# Substitutions in a minibinder against the phosphocarrier protein HPr

The target was HPr from Oscillospiraceae, a small phosphocarrier protein of the bacterial phosphotransferase system. The site was a largely helical surface, with a patch of leucines bordered by polar and positively charged side chains.

Target sequence: MLRKTVIVHIPNEHLNNAATFFIKKANEFTSHITVSRESNSVNAKSLLGLLSMRLEYGMPIDITAEGVDAEEALSALEKVLNPTDPN

Starting binder, 94 residues: SNRLEELIQAITDFIGSVHELSNEEAERQLDEIVDSFLEALPNFSFKDVDRFDDAILDNYKRADAKSDDPEKMAFLAKIIDKALLRIQEAAWAQ

Predicted starting complex, target first:
């Protein structure tokens, strides 16, 4: 199980669109992936689940991945929520 | 014209009647609602999709809070996920 804290750096008006990218990217990996905020956790591969988190710009969230491709999954998903990374 | 408001209303009405339907009937009805909307080749913005997503999520949450059938609500969430994704993908294709 790998875990990474990510600060949401998507403007609020783009968050639903970013959520779509996020779940499509998450579904490229075989790992089980969870997005957590405080005591709430949702399946990262569910759009309804992710929208229910009501993410906002500047929020810290945890992404947890378990599986053979977990490291790659976390790296890719971090970039979806924090696109200021030049790579 | 913003036809996503008509879709929101159709799905809202569907959610309100879902407990009267089998899971098979519910999935078929929701698929038909979305199919009919997309067959019209609608034109809409990402801002429209944001309102759609928020409205559907709010309706689901209200129905879930009043329901005493967690298996039905779990199934409803699954088919709603498919519908939300289909609308987002249609917006991408424009």
């Amino acid at each position: 199980m790998l875990r990474k804290t990510v600060i949401v750096h998507i403007p609020n008006e783009h968050l639903n669109n970013a959520a779509t990218f996020f779940i499509k990217k998450a579904n490229e990996f075989t790992s089980h992936i969870t997005v957590s905020r405080e005591s709430n956790s949702v399946n990262a591969k569910s759009l309804l689940g992710l929208l229910s988190m009501r993410l906002e710009y500047g929020m810290p969230i945890d992404i947890t991945a378990e599986g053979v491709d977990a490291e790659e999954a976390l790296s890719a998903l971090e970039k979806v929520l924090n696109p200021t990374d030049p790579n | 014209s913003n036809r996503l408001e008509e879709l929101i209303q159709a799905i809202t009405d569907f959610i309100g009647s879902v407990h009267e339907l089998s899971n098979e009937e519910a999935e078929r009805q929701l698929d038909e609602i979305v199919d009919s909307f997309l067959e019209a080749l609608p034109n809409f913005s990402f801002k429209d999709v944001d309102r759609f997503d928020d409205a559907i999520l709010d309706n689901y949450k209200r129905a879930d809070a009043k329901s005493d059938d967690p298996e039905k609500m779990a199934f409803l969430a699954k088919i709603i996920d498919k519908a939300l994704l289909r609308i987002q993908e249609a917006a991408w294709a424009q």

One part of the target's site included Asn16, Asn17, Thr20, Phe21, Ile23 and Lys24. The other ran from Ser46 through Leu47, Leu48, Leu51 and Ser52 to Arg54. The binder faced it with helices 3 and 4.

Every substitution was in the binder, and each candidate was made from, and compared with, the best design so far. All structures and binding effects were computed, not measured, and may be mistaken.

## Candidate 1: leucine 57 to phenylalanine

Changing leucine 57 to phenylalanine decreased predicted affinity. From helix 3, the leucine had rested against the target's Leu48, Leu51 and Ser52, whereas the variant could not be placed reliably. The ring may have been too bulky for that space, and leucine stayed.

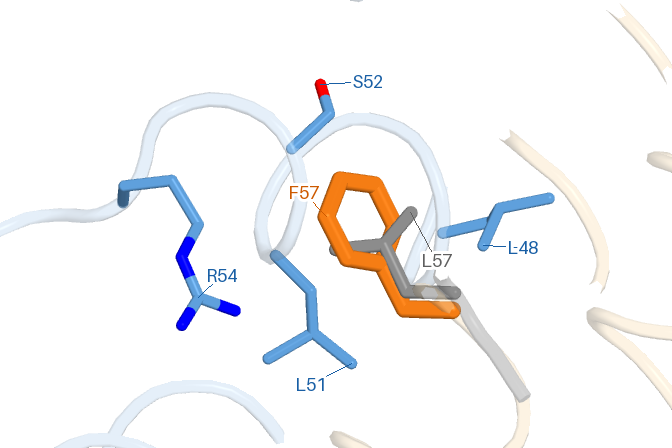
Leucine 57 to phenylalanine, with the old side chain in gray, the new one in orange, and target Leu48, Leu51, Ser52 and Arg54 in blue. Only one of the repeated predictions is pictured each time, with dashes for its possible hydrogen bonds; the text goes by what most predictions agree on, which may be fewer bonds.

## Candidate 2: leucine 84 to tyrosine

Leucine 84 to tyrosine ranked lower and was dropped. This helix 4 leucine had met the target's Leu47 and Leu48, and no dependable complex emerged with tyrosine. A larger side chain with a polar tip probably fitted the nonpolar patch poorly.

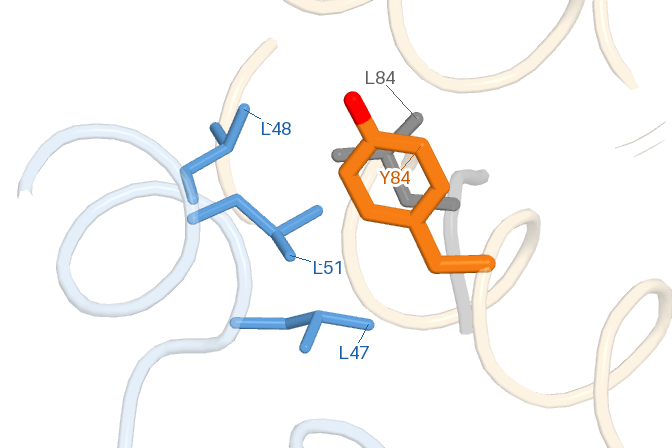
Leucine 84 to tyrosine, beside target Leu47, Leu48 and Leu51.

## Candidate 3: tryptophan 92 to methionine

With tryptophan 92 changed to methionine, the design was predicted to bind better and became the best design so far. Near the end of helix 4, tryptophan had touched the target's Asn17 and Phe21; methionine touched Asn17 and Thr20. Elsewhere, binder Asp81 gained packing against target Leu47, while binder Gln88 lost its packing against Thr20. The slimmer, flexible side chain may have let the helix settle more comfortably.

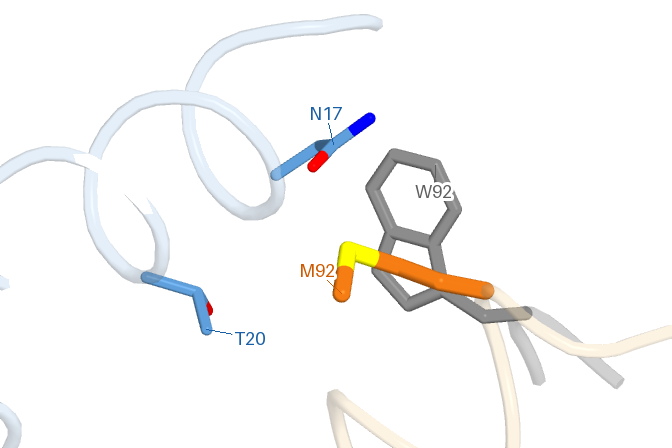
Tryptophan 92 to methionine near target Asn17 and Thr20, with the old binder laid onto the new pose.

## Candidate 4: glutamine 88 to tyrosine

Predicted affinity decreased sharply when glutamine 88 was changed to tyrosine. The glutamine, on helix 4, had only grazed the target's Asn16, Thr20 and Leu47. Tyrosine left the binder's placement uncertain, suggesting that light contact did not mean room for a ring. It was not kept.

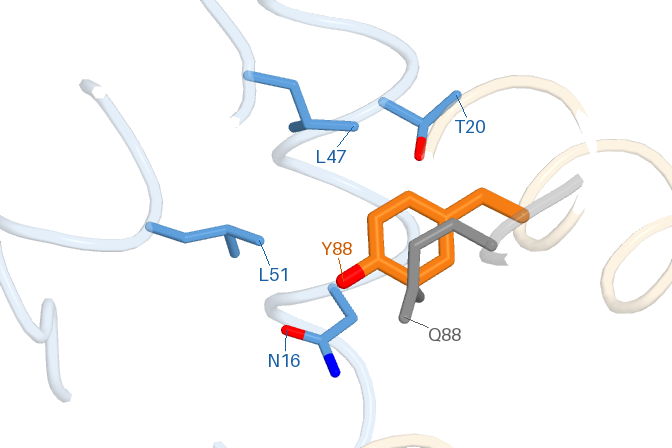
Glutamine 88 to tyrosine, among target Asn16, Thr20, Leu47 and Leu51.

## Candidate 5: leucine 57 to glutamine, methionine 92 to arginine

Leucine 57 to glutamine with methionine 92 to arginine ranked far lower and was discarded. The leucine had been touching target Leu51, and the methionine target Asn17 and Thr20. No reliable arrangement remained. Both substitutions put polar groups where nonpolar ones had packed, so either could have been responsible.

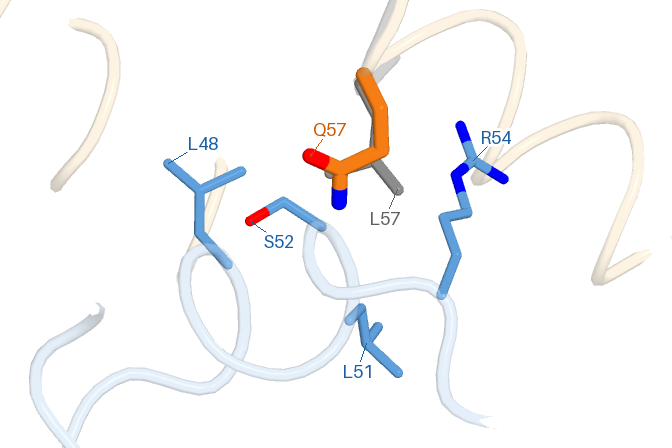
Leucine 57 to glutamine, overlaid on the earlier pose near target Leu48, Leu51, Ser52 and Arg54.

## Candidate 6: glutamate 89 to histidine

The candidate carrying glutamate 89 to histidine was predicted to bind far worse. The helix 4 glutamate had formed a salt bridge with target Lys24, and the variant had no convincing bound position. Histidine, shorter and mostly neutral, presumably could not replace that attraction. Glutamate was retained.

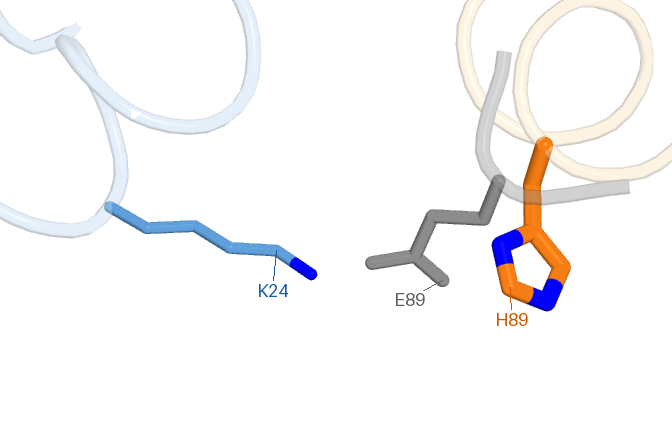
Glutamate 89 to histidine, overlaid on the earlier pose beside target Lys24.

## Candidate 7: alanine 77 to leucine, isoleucine 80 to valine

Together, alanine 77 to leucine and isoleucine 80 to valine greatly decreased predicted affinity, and neither was kept. Both helix 4 residues had faced target Leu48, the alanine brushing it and the isoleucine packing against it. The new complex was too uncertain to distinguish crowding at 77 from lost packing at 80.

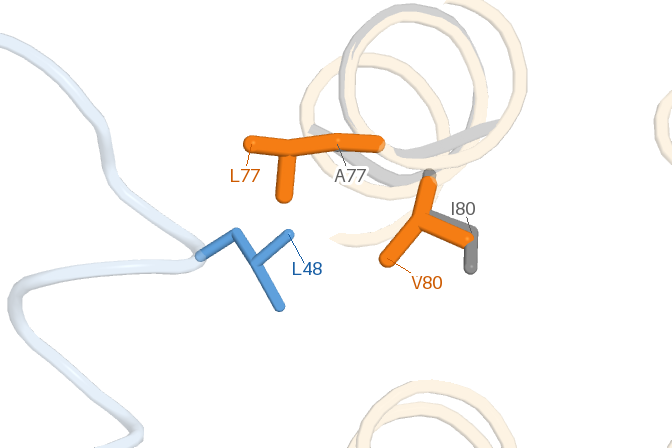
Alanine 77 to leucine and isoleucine 80 to valine, overlaid on the earlier pose beside target Leu48.

## Candidate 8: leucine 57 to tyrosine, leucine 84 to proline

Combining leucine 57 to tyrosine with leucine 84 to proline gave a design that ranked far lower. Binder Leu57 had covered target Leu51, and binder Leu84 target Leu47 and Leu48. The variant lacked a trustworthy fit and was set aside. Proline may have distorted helix 4, and tyrosine may have crowded the patch.

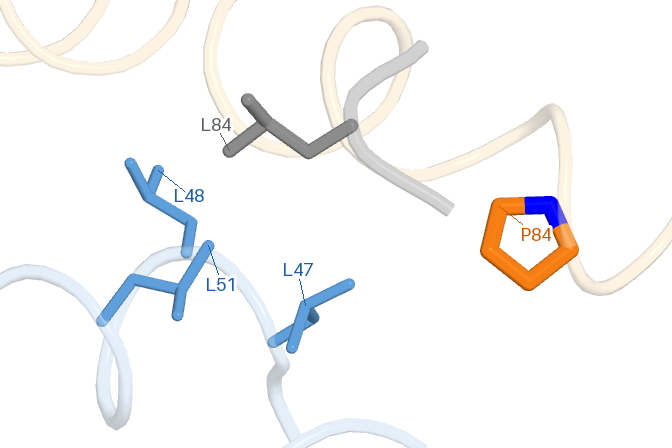
Leucine 84 to proline, overlaid on the earlier pose near target Leu47, Leu48 and Leu51.

## Candidate 9: aspartate 50 to leucine, aspartate 81 to asparagine

Aspartate 50 to leucine plus aspartate 81 to asparagine was predicted to bind much worse and was dropped. On helix 3, Asp50 had hydrogen bonded to target Asn16. On helix 4, Asp81 had hydrogen bonded to target Ser46 and the backbone of Leu47 and Leu48. A carboxylate suits the free backbone NH groups at the start of a helix, and asparagine may have served less well. With no reliable model of the variant, the loss at 50 remained a possible cause too.

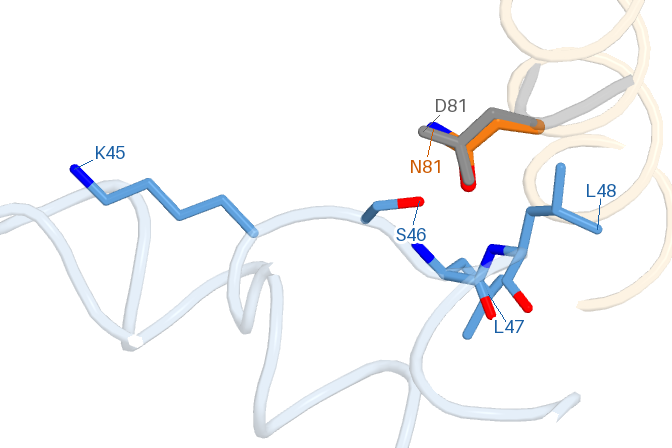
Aspartate 81 to asparagine, overlaid on the earlier pose near target Lys45, Ser46, Leu47 and Leu48.

## Candidate 10: leucine 84 to tryptophan

Leucine 84 to tryptophan brought a large decrease in predicted affinity. The leucine's contact with target Leu47 and Leu48 gave way to an unresolved binding mode. As with tyrosine, a large ring appeared not to fit, so leucine remained.

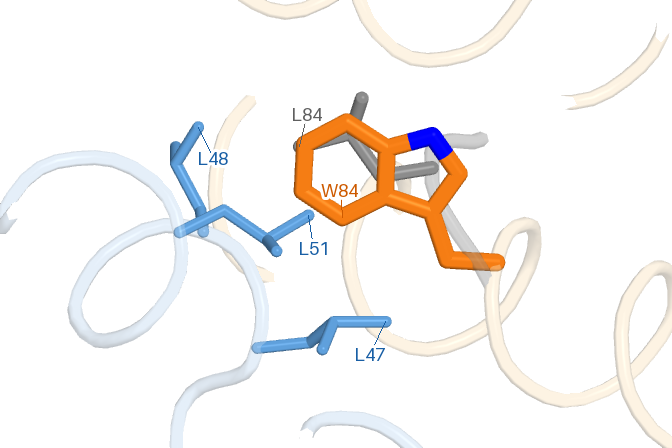
Leucine 84 to tryptophan, beside target Leu47, Leu48 and Leu51.

## Candidate 11: aspartate 81 to glutamine, glutamate 89 to histidine

The pairing of aspartate 81 to glutamine and glutamate 89 to histidine ranked far lower and was not adopted. It removed the acidic groups that had engaged the target's Ser46 region and Lys24, and the binder found no clear seat. Histidine 89 had already been very costly alone, so little could be inferred about glutamine 81.

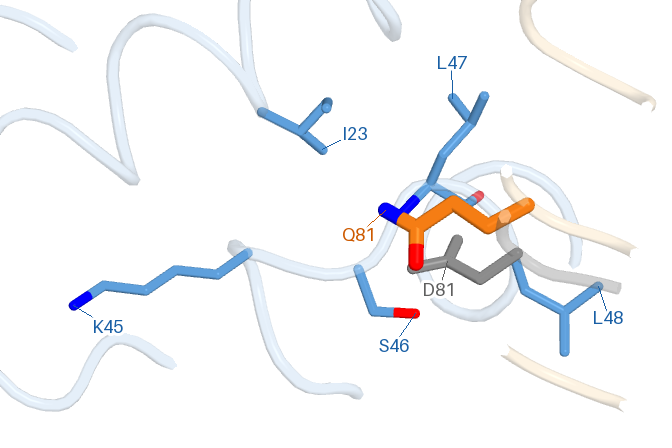
Aspartate 81 to glutamine, with target Ile23, Lys45, Ser46, Leu47 and Leu48.

## Candidate 12: leucine 85 to histidine, glutamine 88 to histidine

After leucine 85 and glutamine 88 were both changed to histidine, predicted affinity decreased steeply. The helix 4 leucine had leaned on target Leu47, while the glutamine had skimmed Asn16, Thr20 and Leu47. Rigid, polar rings may have fitted poorly at either position, though the new contacts could not be established. Neither was carried forward.

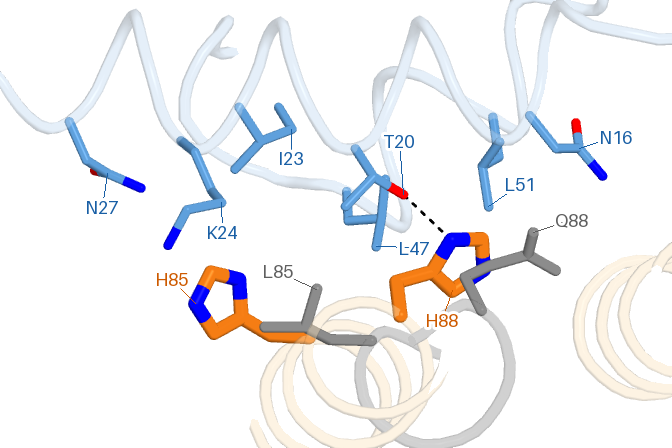
Leucine 85 and glutamine 88 to histidine, near target residues including Thr20, Ile23, Lys24 and Leu47.

## Candidate 13: phenylalanine 46 to glutamine, leucine 57 to valine

Phenylalanine 46 to glutamine with leucine 57 to valine ranked higher, and both joined Met92 in the best design so far. On helix 3, the phenylalanine had made no steady target contact, while glutamine lightly touched target Asn17. Valine kept the leucine's contact with target Leu51 and added Ser52.

Binder Leu84 also gained packing against target Leu51, and binder Gln88 against Thr20, while binder Asp81 and Leu85 lost theirs against target Leu47. The smaller valine may have allowed the helices to shift, but neither substitution was tested alone.

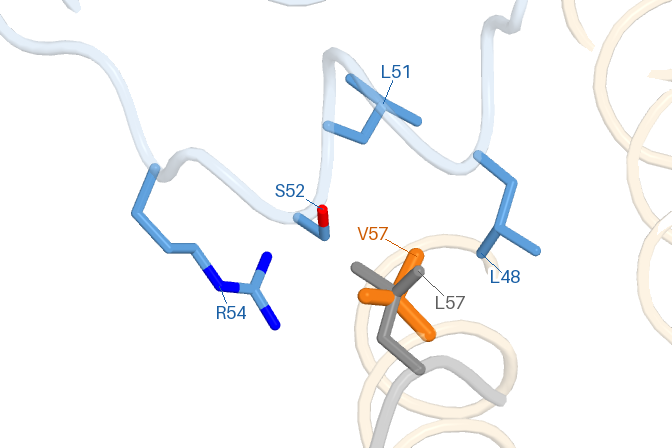
Leucine 57 to valine, beside target Leu48, Leu51, Ser52 and Arg54.

## Candidate 14: alanine 77 to phenylalanine

With alanine 77 changed to phenylalanine, the design was predicted to bind far worse. Alanine had just reached target Leu48, and the variant's position on the target was doubtful. This suggested limited room, consistent with the earlier pair that put leucine here. Alanine stayed.

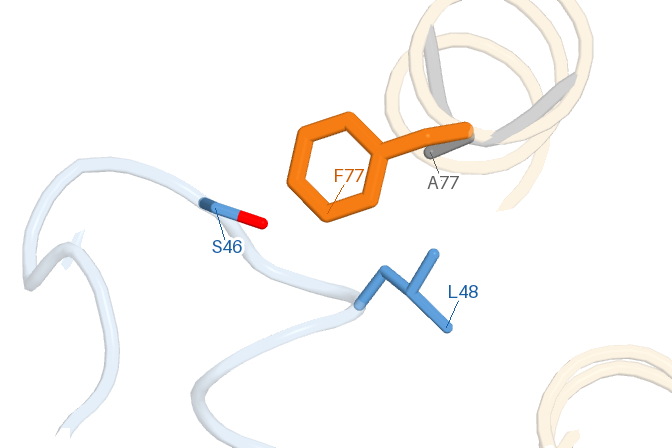
Alanine 77 to phenylalanine, overlaid on the earlier pose near target Ser46 and Leu48.

## Candidate 15: aspartate 81 to glutamine, methionine 92 to valine

Aspartate 81 to glutamine and methionine 92 to valine together decreased predicted affinity greatly and were discarded. The aspartate had hydrogen bonded to target Ser46 and the adjoining backbone, and the methionine by then lay against target Thr20 and Phe21. No credible complex was obtained. Glutamine may have disrupted those bonds, or valine may have lacked the reach.

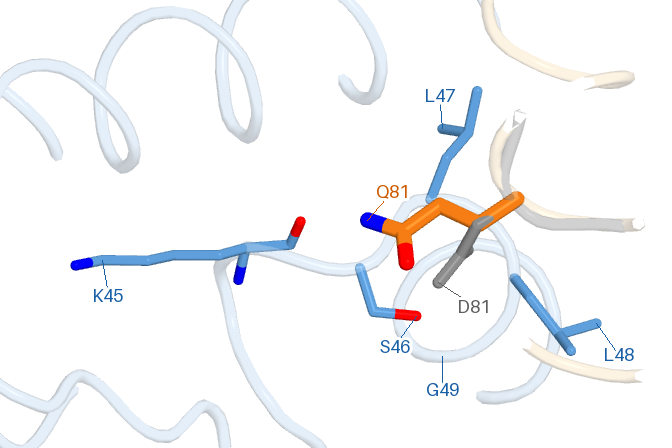
Aspartate 81 to glutamine, overlaid on the earlier pose along target Lys45 to Gly49.

## Candidate 16: glutamine 88 to asparagine

Predicted affinity increased when glutamine 88 was changed to asparagine, making this the best design so far. Asparagine kept the packing against target Thr20 but gave up glutamine's hydrogen bond to Asn17. Meanwhile, binder Asp53 gained a hydrogen bond to target Asn16. The shorter amide may have let these neighbouring polar groups arrange themselves better.

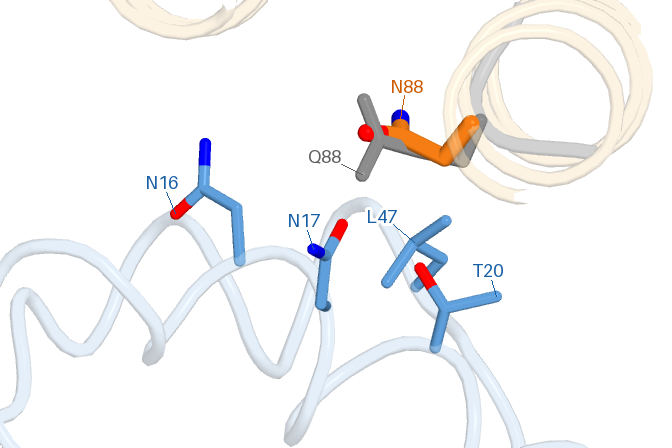
Glutamine 88 to asparagine, among target Asn16, Asn17, Thr20 and Leu47.

## Candidate 17: isoleucine 80 to glycine, aspartate 81 to leucine

The candidate with isoleucine 80 to glycine and aspartate 81 to leucine ranked far lower and was dropped. Glycine removed the side chain that had met target Leu48, and leucine could not supply aspartate's hydrogen bonds around target Ser46. Either loss, or glycine's tendency to loosen helices, could explain why no well-defined complex appeared.

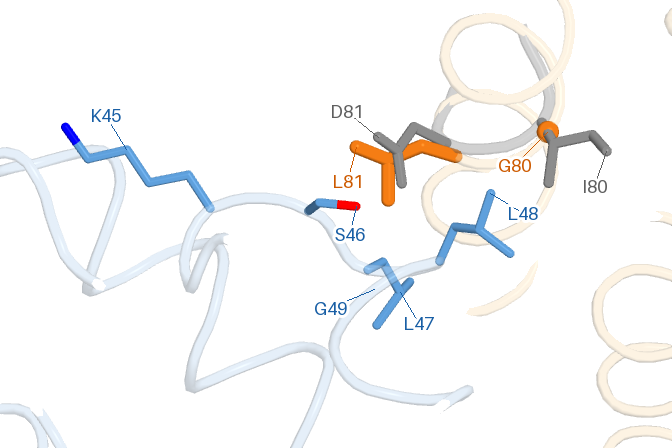
Isoleucine 80 to glycine and aspartate 81 to leucine, overlaid on the earlier pose along target Lys45 to Gly49.

## Candidate 18: leucine 85 to methionine

Leucine 85 to methionine was predicted to bind much worse and was not retained. Leucine had rested on target Lys24, and methionine reached Thr20 and Ile23 as well. However, binder Asp50 lost its packing against target Asn16, and binder Val57 against target Leu51. The longer side chain may have gained local contact at the expense of helix 3.

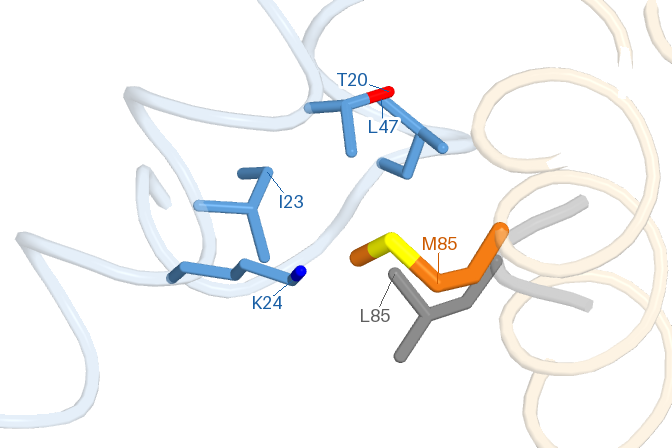
Leucine 85 to methionine, beside target Thr20, Ile23, Lys24 and Leu47.

## Candidate 19: lysine 66 to glycine, asparagine 88 to leucine

Lysine 66 to glycine with asparagine 88 to leucine sharply decreased predicted affinity, and neither was kept. Position 66 had no steady target contact before or after. At 88, contact moved from target Thr20 to Leu47, and binder Asp53 lost its hydrogen bond to target Asn16. That rearrangement may have mattered, or glycine may have destabilized helix 3.

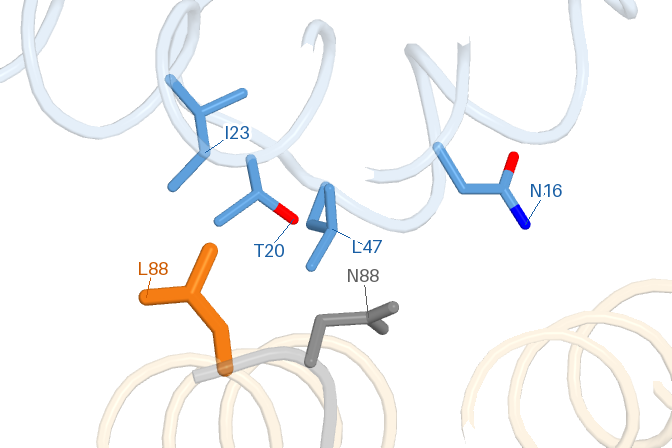
Asparagine 88 to leucine, among target Asn16, Thr20, Ile23 and Leu47.

## The final design

Candidate 16 was the best overall and ranked far higher than the start, with a confidently predicted interface. It carried phenylalanine 46 to glutamine, leucine 57 to valine, glutamine 88 to asparagine and tryptophan 92 to methionine.

Final sequence: SNRLEELIQAITDFIGSVHELSNEEAERQLDEIVDSFLEALPNFSQKDVDRFDDAIVDNYKRADAKSDDPEKMAFLAKIIDKALLRINEAAMAQ

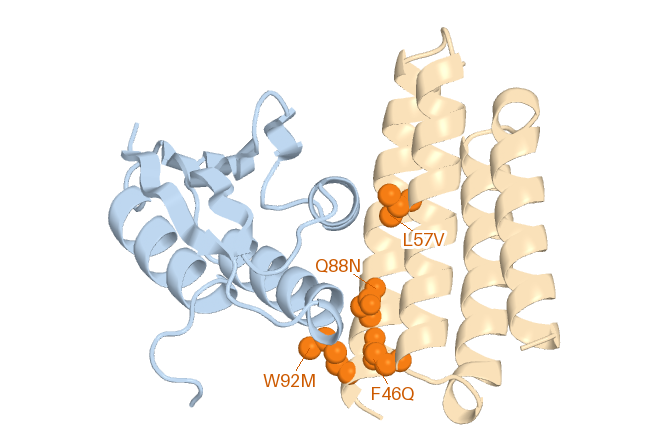
The whole final complex, with the target in pale blue, the binder in pale orange, and side chains that differ from the start as orange spheres.

## What the predictions favored in an HPr binder

The predictions favored moderately sized aliphatic side chains over the target's Leu47, Leu48 and Leu51. Binder Val57, Ile80 and Leu84 filled this role, accompanied by a small Ala77 and by Tyr60, which was never varied.

Acidic binder residues surrounded that core. Glu89 paired with target Lys24, and Asp81 held target Ser46 and the adjoining backbone. Every candidate lacking Asp81 ranked far lower, although each carried another substitution too. On helix 3, Asp50 and Asp53 hydrogen bonded to target Asn16, and Asp54 and Asp58 paired with target Arg54, but these were not tested individually.

Facing the target helix that bears Thr20, the preferred binder residues were leucine at 85, a short amide at 88 and flexible methionine at 92. The predictions argued against aromatic rings at 57, 77, 84 and 88, against methionine at 85, and against giving up the negative charge at 89 or, probably, at 81.